# Minibinder substitutions against a DUF1349 protein

The target is a DUF1349 domain-containing protein from Actinomycetes.

Target sequence: MPNRMSWLNEPPSWSDEAGVIRVVTGLKTDFWRRTFYGYVTDNGHFYHRPVTGDFTAEVVVSAGHSALFDQAGLMLRADERTWLKTGLEVTSGAVQLSTVLTRDDSDLSVVPVPEHRDELALRLTRFGSAVCVHRAAPDGTWQLIRLGHLDLPETVDVGVMCCSPERAGLEVMFRDFQIGPPIPRANLE

Starting binder: QTGDEIYQELLAAEGPIAEALAKNAKKLSYSQLLALVAKFMKKEVQEGDEQSKKNVEELAKAAKEKAEDPDRFKHRMMRIMILAQ

Folding the sequences together gives this model.
Amino acid sequence: MPNRMSWLNEPPSWSDEAGVIRVVTGLKTDFWRRTFYGYVTDNGHFYHRPVTGDFTAEVVVSAGHSALFDQAGLMLRADERTWLKTGLEVTSGAVQLSTVLTRDDSDLSVVPVPEHRDELALRLTRFGSAVCVHRAAPDGTWQLIRLGHLDLPETVDVGVMCCSPERAGLEVMFRDFQIGPPIPRANLE
Amino acid sequence: QTGDEIYQELLAAEGPIAEALAKNAKKLSYSQLLALVAKFMKKEVQEGDEQSKKNVEELAKAAKEKAEDPDRFKHRMMRIMILAQ
């Protein structure tokens, strides 16, 4: 029971079989809170389970035909005002890795991924109130993308996230999703 | 000519789009207009393309007229600019 995954905002179509999670997104789905413009949306898709204490979540993500702002990656979430999402986000003809950290209001950072082809491996790590995002680099190392702060309860929801803010029908594949002990602190540097 | 066909023509355009946009804007969706903004803003920012800057201005005006939520529209424009870097 504790390891059972469930949906916040269940998508129209999905499966979770043999280490592969497949999703087709609903219409105009996103996660964002207020920053600068007052706009709030909390209808993105989040497939998760509760995790107590420190952890590292890892996944390999790929998405099919993509439209502007399509997103797929990892999320941790305490409640509607306290969460982090990170993943691929589509621009014109390319993708970037975006991270949104929300503590009442959303904070966005982006990193280019010019070499992106099919899939990308991501890690999301919690150390108390510190949260870290890494991406796999072409040379086989892990690059630190974001170090952030969130005041989190002992138990948070952790899982995969996807959104299609300007359409429906984004097809996403997440493979090898796993949550385990946090990576060694010395390796964060 | 359908909205989708017009969208594909504008997406492939290399020059001014103001006349085509003025004639056909009603056939284009809000999401199609935002995607066109993203395309030309990327060229403006990354290539310094002056024609693309003009095209962005026309497209943003058309998209603003179709926006249901001004705050959401402003957020989308900001996000397009960040993603174009």

All structures and binding outcomes here are computed predictions, not measurements.

## Helix 5 and the target's loops

Round 1 tries M78F, and predicted binding is far weaker. In the starting design, Met78 on binder helix 5 rests against target Phe36 and Tyr37. The variant cannot be placed reliably on the target. A rigid ring may fit poorly where flexible methionine can adapt to its aromatic neighbours, and Met78 stays.

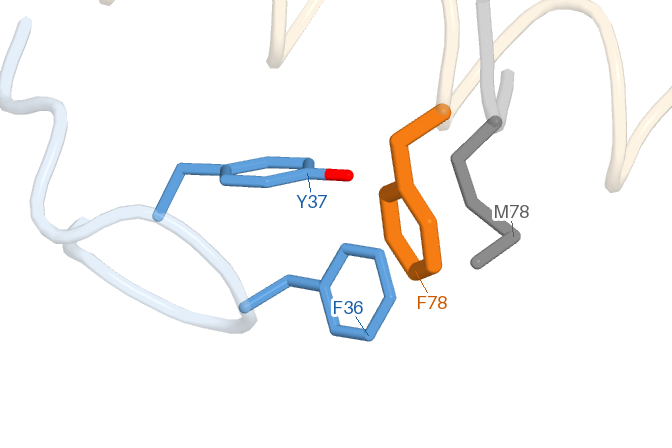
M78F beside target Phe36 and Tyr37, with the old side chain in gray, the new one in orange and target residues in blue. In every panel, a dashed line is a polar contact in that particular model; the discussion ignores those that don't recur across predictions.

In round 2, R76I is predicted to bind worse. Binder Arg76, also on helix 5, forms salt bridges with target Asp30 and Glu166 and touches Phe69. Isoleucine meets Phe69 and Glu166 but cannot pair with a charge. Binder Arg79 picks up Asp30, while binder Ser31, Lys42 and Asp71 lose contacts. A nonpolar side chain probably suits this acidic patch poorly, and the substitution is dropped.

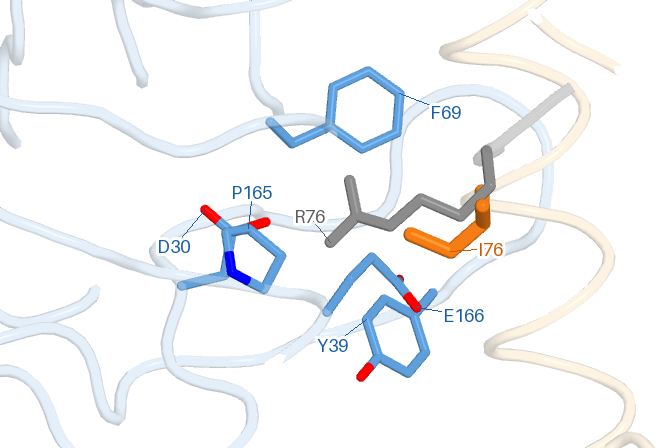
R76I among target Asp30, Phe69 and Glu166.

Round 3 combines K42V/R72G/Q85T, which is expected to hurt badly. Binder Lys42, on helix 3, hydrogen-bonds to the backbone of target Ser92. Binder Arg72 lies against target Tyr39, hydrogen-bonds to the Pro165 backbone and pairs with Glu166, whereas the binder's terminal Gln85 has no lasting contact. No dependable complex emerges. Removing the arginine is a plausible cause, but this round cannot isolate it.

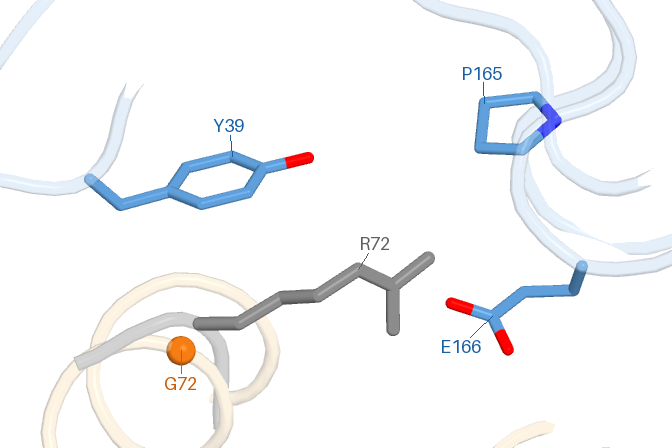
R72G overlaid on the earlier pose, near target Tyr39, Pro165 and Glu166.

With K74G in round 4, predicted binding is stronger. Binder Lys74 leans on target Tyr37, which glycine hardly reaches. Binder Met78 also leaves Tyr37, while binder Asp71 gains contact with target Gly38. Removing the long side chain may let helix 5 settle differently against this loop. The K74G variant becomes the working design.

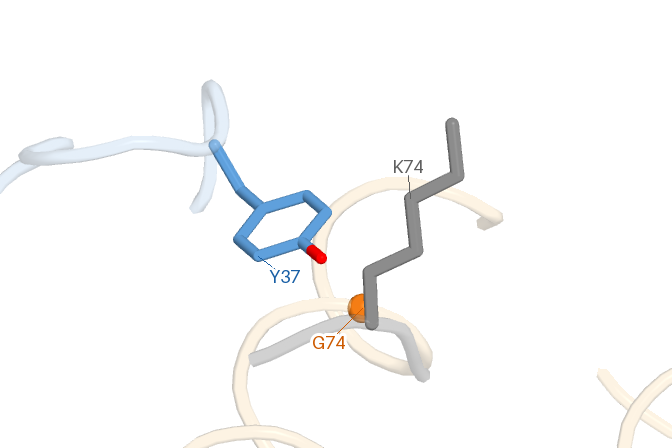
K74G next to target Tyr37.

## Helix 5 and the target's strands

Round 5 introduces R79N/L83S/A84I, and the variant is predicted to bind far worse. Binder Arg79 forms a salt bridge with target Glu89 and lies against Phe69 and Leu108. Binder Leu83 covers target Phe69, Glu89, Thr91 and Gln96, while binder Ala84 makes no consistent contact. The variant has no trustworthy pose. Shorter, polar side chains might leave the strands uncovered, though the individual effects are unknown. None is kept.

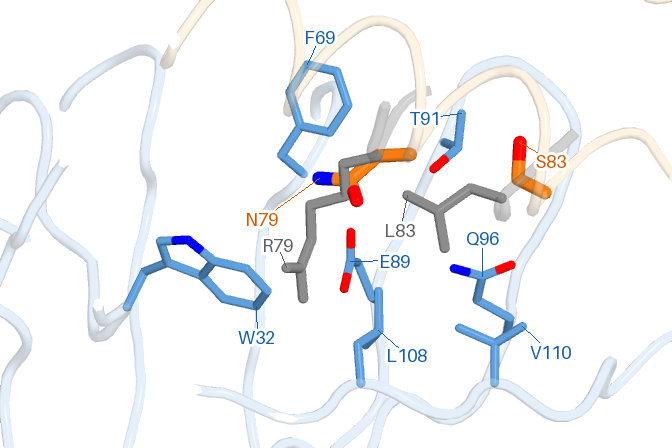
L83S and R79N over target Phe69, Glu89, Thr91, Gln96 and Leu108.

For R72H/G74R/R79L in round 6, predicted binding is again far weaker. The substitutions remove the binder arginines that pair with target Glu166 and Glu89, and put a long side chain back beside target Tyr37. Any of these could matter, and the modelled complex is too uncertain to say which. The working design is unchanged.

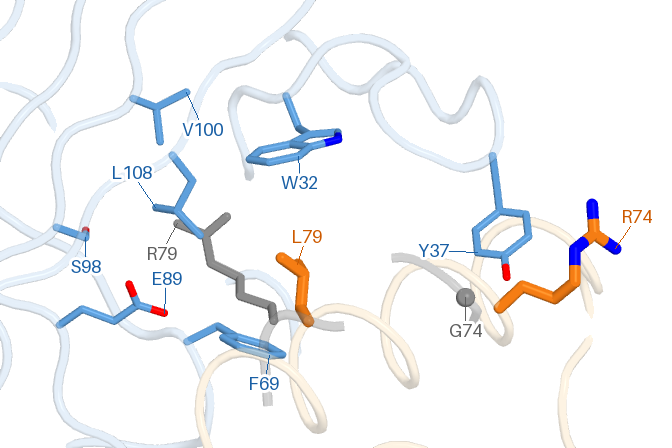
R79L and G74R with target Tyr37, Phe69, Glu89 and Leu108.

Round 7 tests A67S/R76D/L83F, a set that is expected to help. Binder position 67, in a loop, has no steady partner before or after. Binder Asp76 gives up arginine's contacts with target Asp30 and Phe69 and sits near the like charge of Glu166. Binder Phe83 trades target Phe69 for Val110, keeping Glu89, Thr91 and its backbone hydrogen bond to Gln96.

Contacts shift elsewhere too: binder Leu34 replaces Ala38 against target Leu68, and binder Met78 reaches target Trp32. The larger ring may cover the strands well enough to offset an awkward charge, but no single substitution can take the credit. All three join the working design.

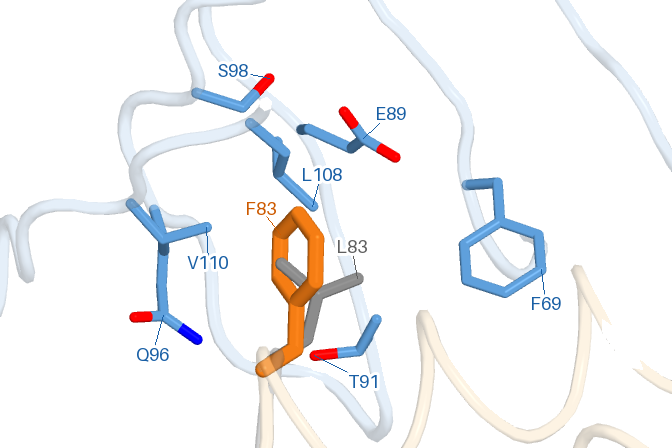
L83F with target Phe69, Glu89, Thr91, Gln96 and Val110.

## Helix 3 near target Ser92

K39R, in round 8, leaves predicted binding about the same. Either side chain on binder helix 3 only grazes target Ser92, so exchanging one positive residue for another at this edge probably matters little. Lys39 stays.

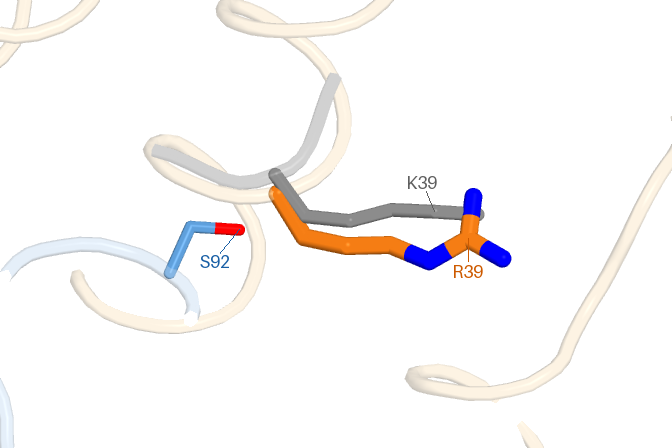
K39R beside target Ser92.

## Around target Trp32, Tyr39 and Glu166

In round 9, R72Y is expected to hurt greatly. Binder Arg72 engages target Tyr39, Pro165 and Glu166, and with tyrosine there is no reliable placement of the binder. A neutral ring cannot replace the salt bridge and may also be too bulky. The substitution is discarded.

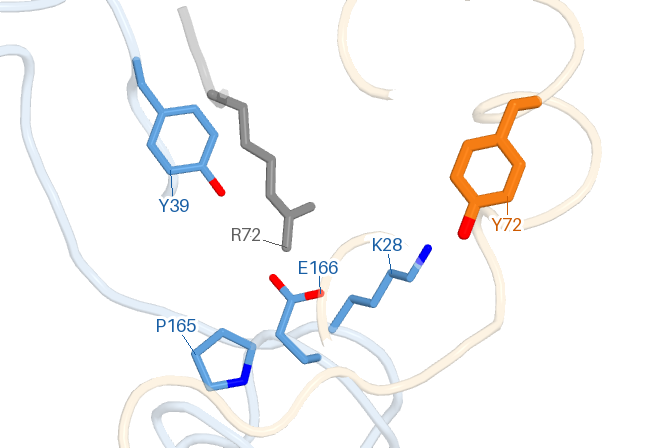
R72Y overlaid on the earlier pose, with target Lys28, Tyr39, Pro165 and Glu166.

Round 10 brings K64R/H75E/R79L, and predicted binding is far weaker. Binder Lys64, on helix 4, has no regular contact. Binder His75 hydrogen-bonds to target Trp32 and nestles against it and Tyr39, while binder Arg79 now bridges target Asp30 and Glu89. The variant's contacts cannot be read with confidence. Adding an acid and removing a base near these carboxylates could be unfavorable, and the set is dropped.

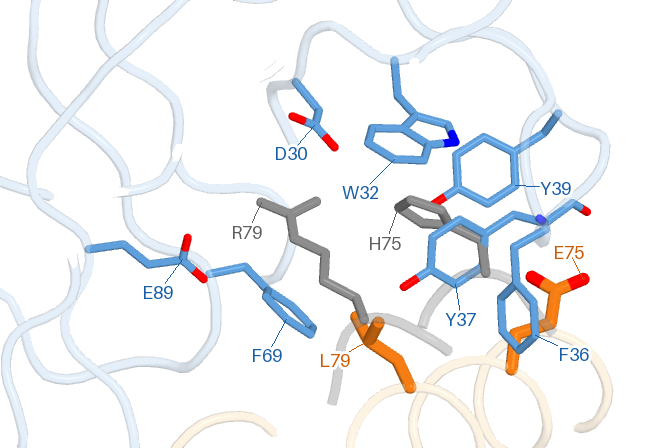
R79L and H75E among target Asp30, Trp32, Tyr39 and Glu89.

The round 11 variant, K42L/H75M/F83R, is predicted to bind far worse. By now binder Lys42 only brushes target Ser92 and Ala94, so the other two changes seem likelier causes. Methionine lacks histidine's ring and is a poor hydrogen-bond partner for target Trp32, and arginine puts a charge where binder Phe83 covered the strands. No credible pose is available to check either idea, and the working design stands.

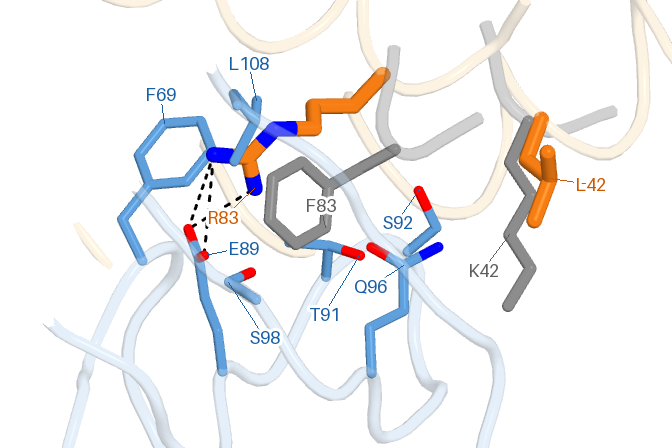
F83R and K42L near target Glu89, Thr91, Ser92 and Gln96.

Round 12 makes D69E, which is expected to hurt. This binder loop residue scarcely meets target Tyr39 in either form. Nearby, binder Asp71 loses a hydrogen bond to the backbone of target Gly38 and gains contact with Tyr37. The cost may therefore be indirect, through a shift at the start of helix 5. Asp69 is retained.

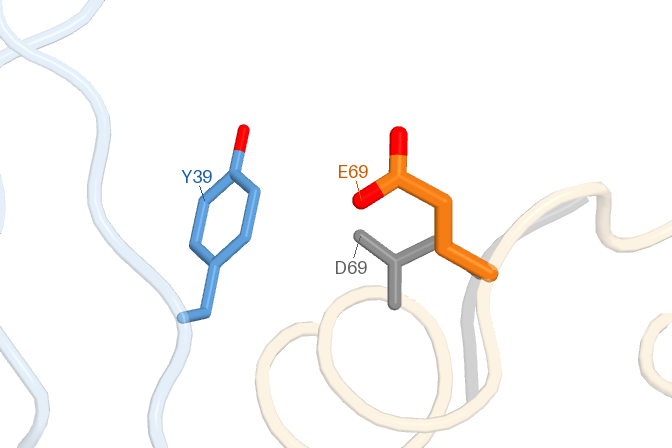
D69E next to target Tyr39.

After D76E in round 13, predicted binding is essentially unchanged. Binder Glu76 reaches target Phe69 but remains close to the negative charge of Glu166. Binder Ile82 and Phe83 gain contacts with target Val110 and Phe69, respectively. The contacts do not explain why this extra packing brings no benefit. The working design keeps Asp76.

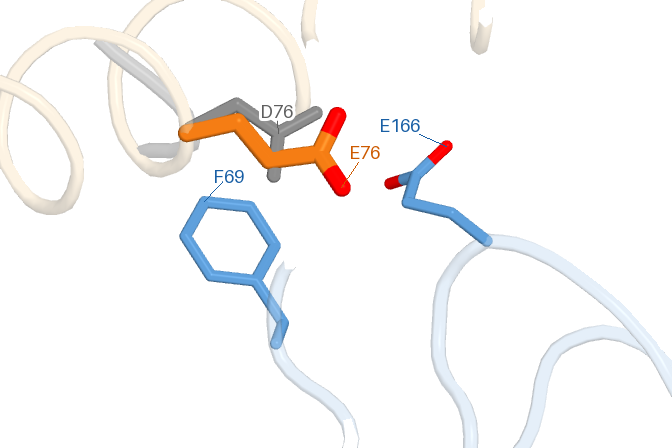
D76E with target Phe69 and Glu166.

Round 14 tries R72K, and the variant is predicted to bind better. Binder Lys72 keeps the contact with target Tyr39 and the salt bridge to Glu166, but loses the hydrogen bond to Pro165. Farther along, binder Ile80 gains target Leu68 and binder Phe83 gains target Ser98. A slimmer positive side chain may let the helix seat more closely. R72K is carried forward.

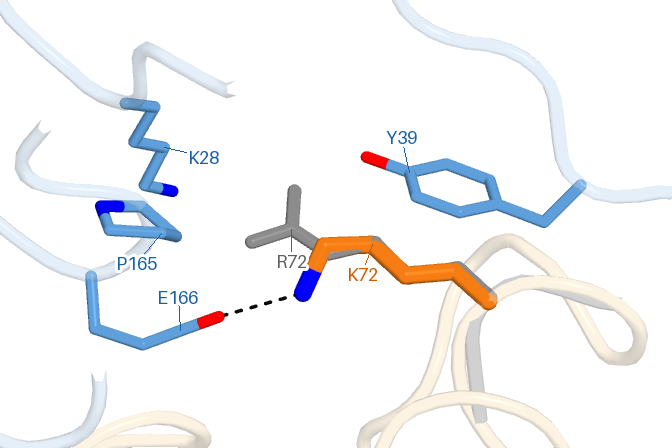
R72K among target Lys28, Tyr39, Pro165 and Glu166.

With K72H in round 15, predicted binding is far weaker. Binder His72 still lies against target Tyr39 and adds a hydrogen bond to it, but the salt bridge with Glu166 is gone. Binder Ser31 and Leu34 also lose their packing against target Glu166 and Leu68, respectively. Histidine, shorter and mostly neutral, apparently cannot stand in for a long positive side chain, so Lys72 stays.

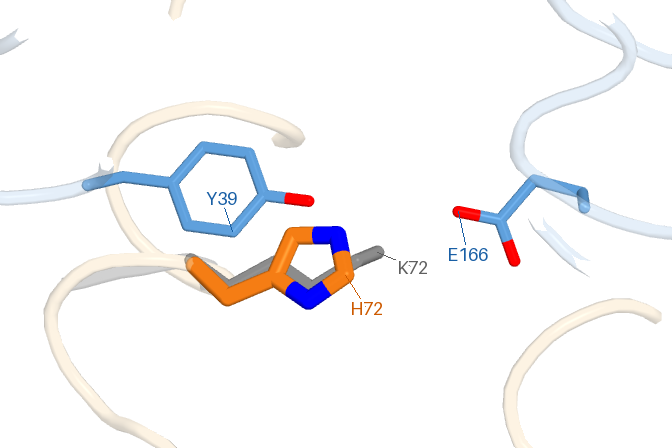
K72H beside target Tyr39 and Glu166.

## The whole interface

The best design comes from round 14. It carries A67S/R72K/K74G/R76D/L83F, has a confidently modelled interface and is predicted to bind far better than the start.

Final binder: QTGDEIYQELLAAEGPIAEALAKNAKKLSYSQLLALVAKFMKKEVQEGDEQSKKNVEELAKAAKEKSEDPDKFGHDMMRIMIFAQ

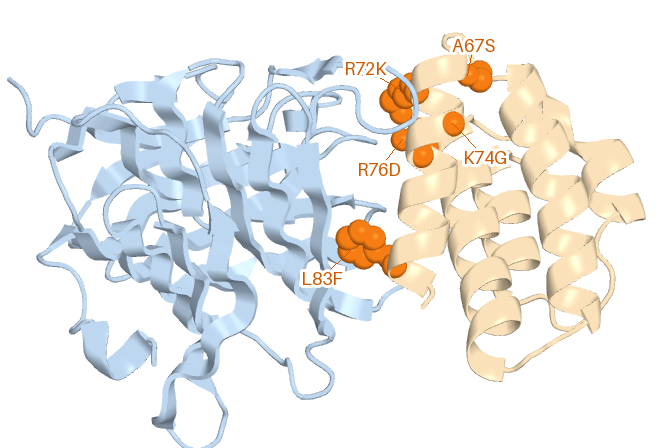
The final complex, with the target in pale blue, the binder in pale orange and side chains that differ from the start as orange spheres.

The predictions favor an interface carried by binder helix 5, supported by helix 3 residues Ser31 and Leu34 near target Glu166 and Leu68. The clearest preference is at binder position 72, for a long, positive side chain that lies along target Tyr39 and pairs with Glu166. Lysine does best, then arginine, while histidine and tyrosine fare poorly. Single substitutions in the binder also favor glycine over lysine at 74, flexible methionine over phenylalanine at 78, and aspartate over glutamate at 69.

Other preferences rest on combined substitutions and are less certain. They point to binder His75 against target Trp32 and Tyr39, binder Arg79 between target Asp30 and Glu89, and a large hydrophobic residue such as binder Phe83 over the strands. Binder position 76 accommodates either acid alongside Phe83, whereas isoleucine is predicted to bind worse than the original arginine. Overall, the predictions argue against removing the positive charge at binder positions 72 or 79, placing phenylalanine at 78, or making 83 polar.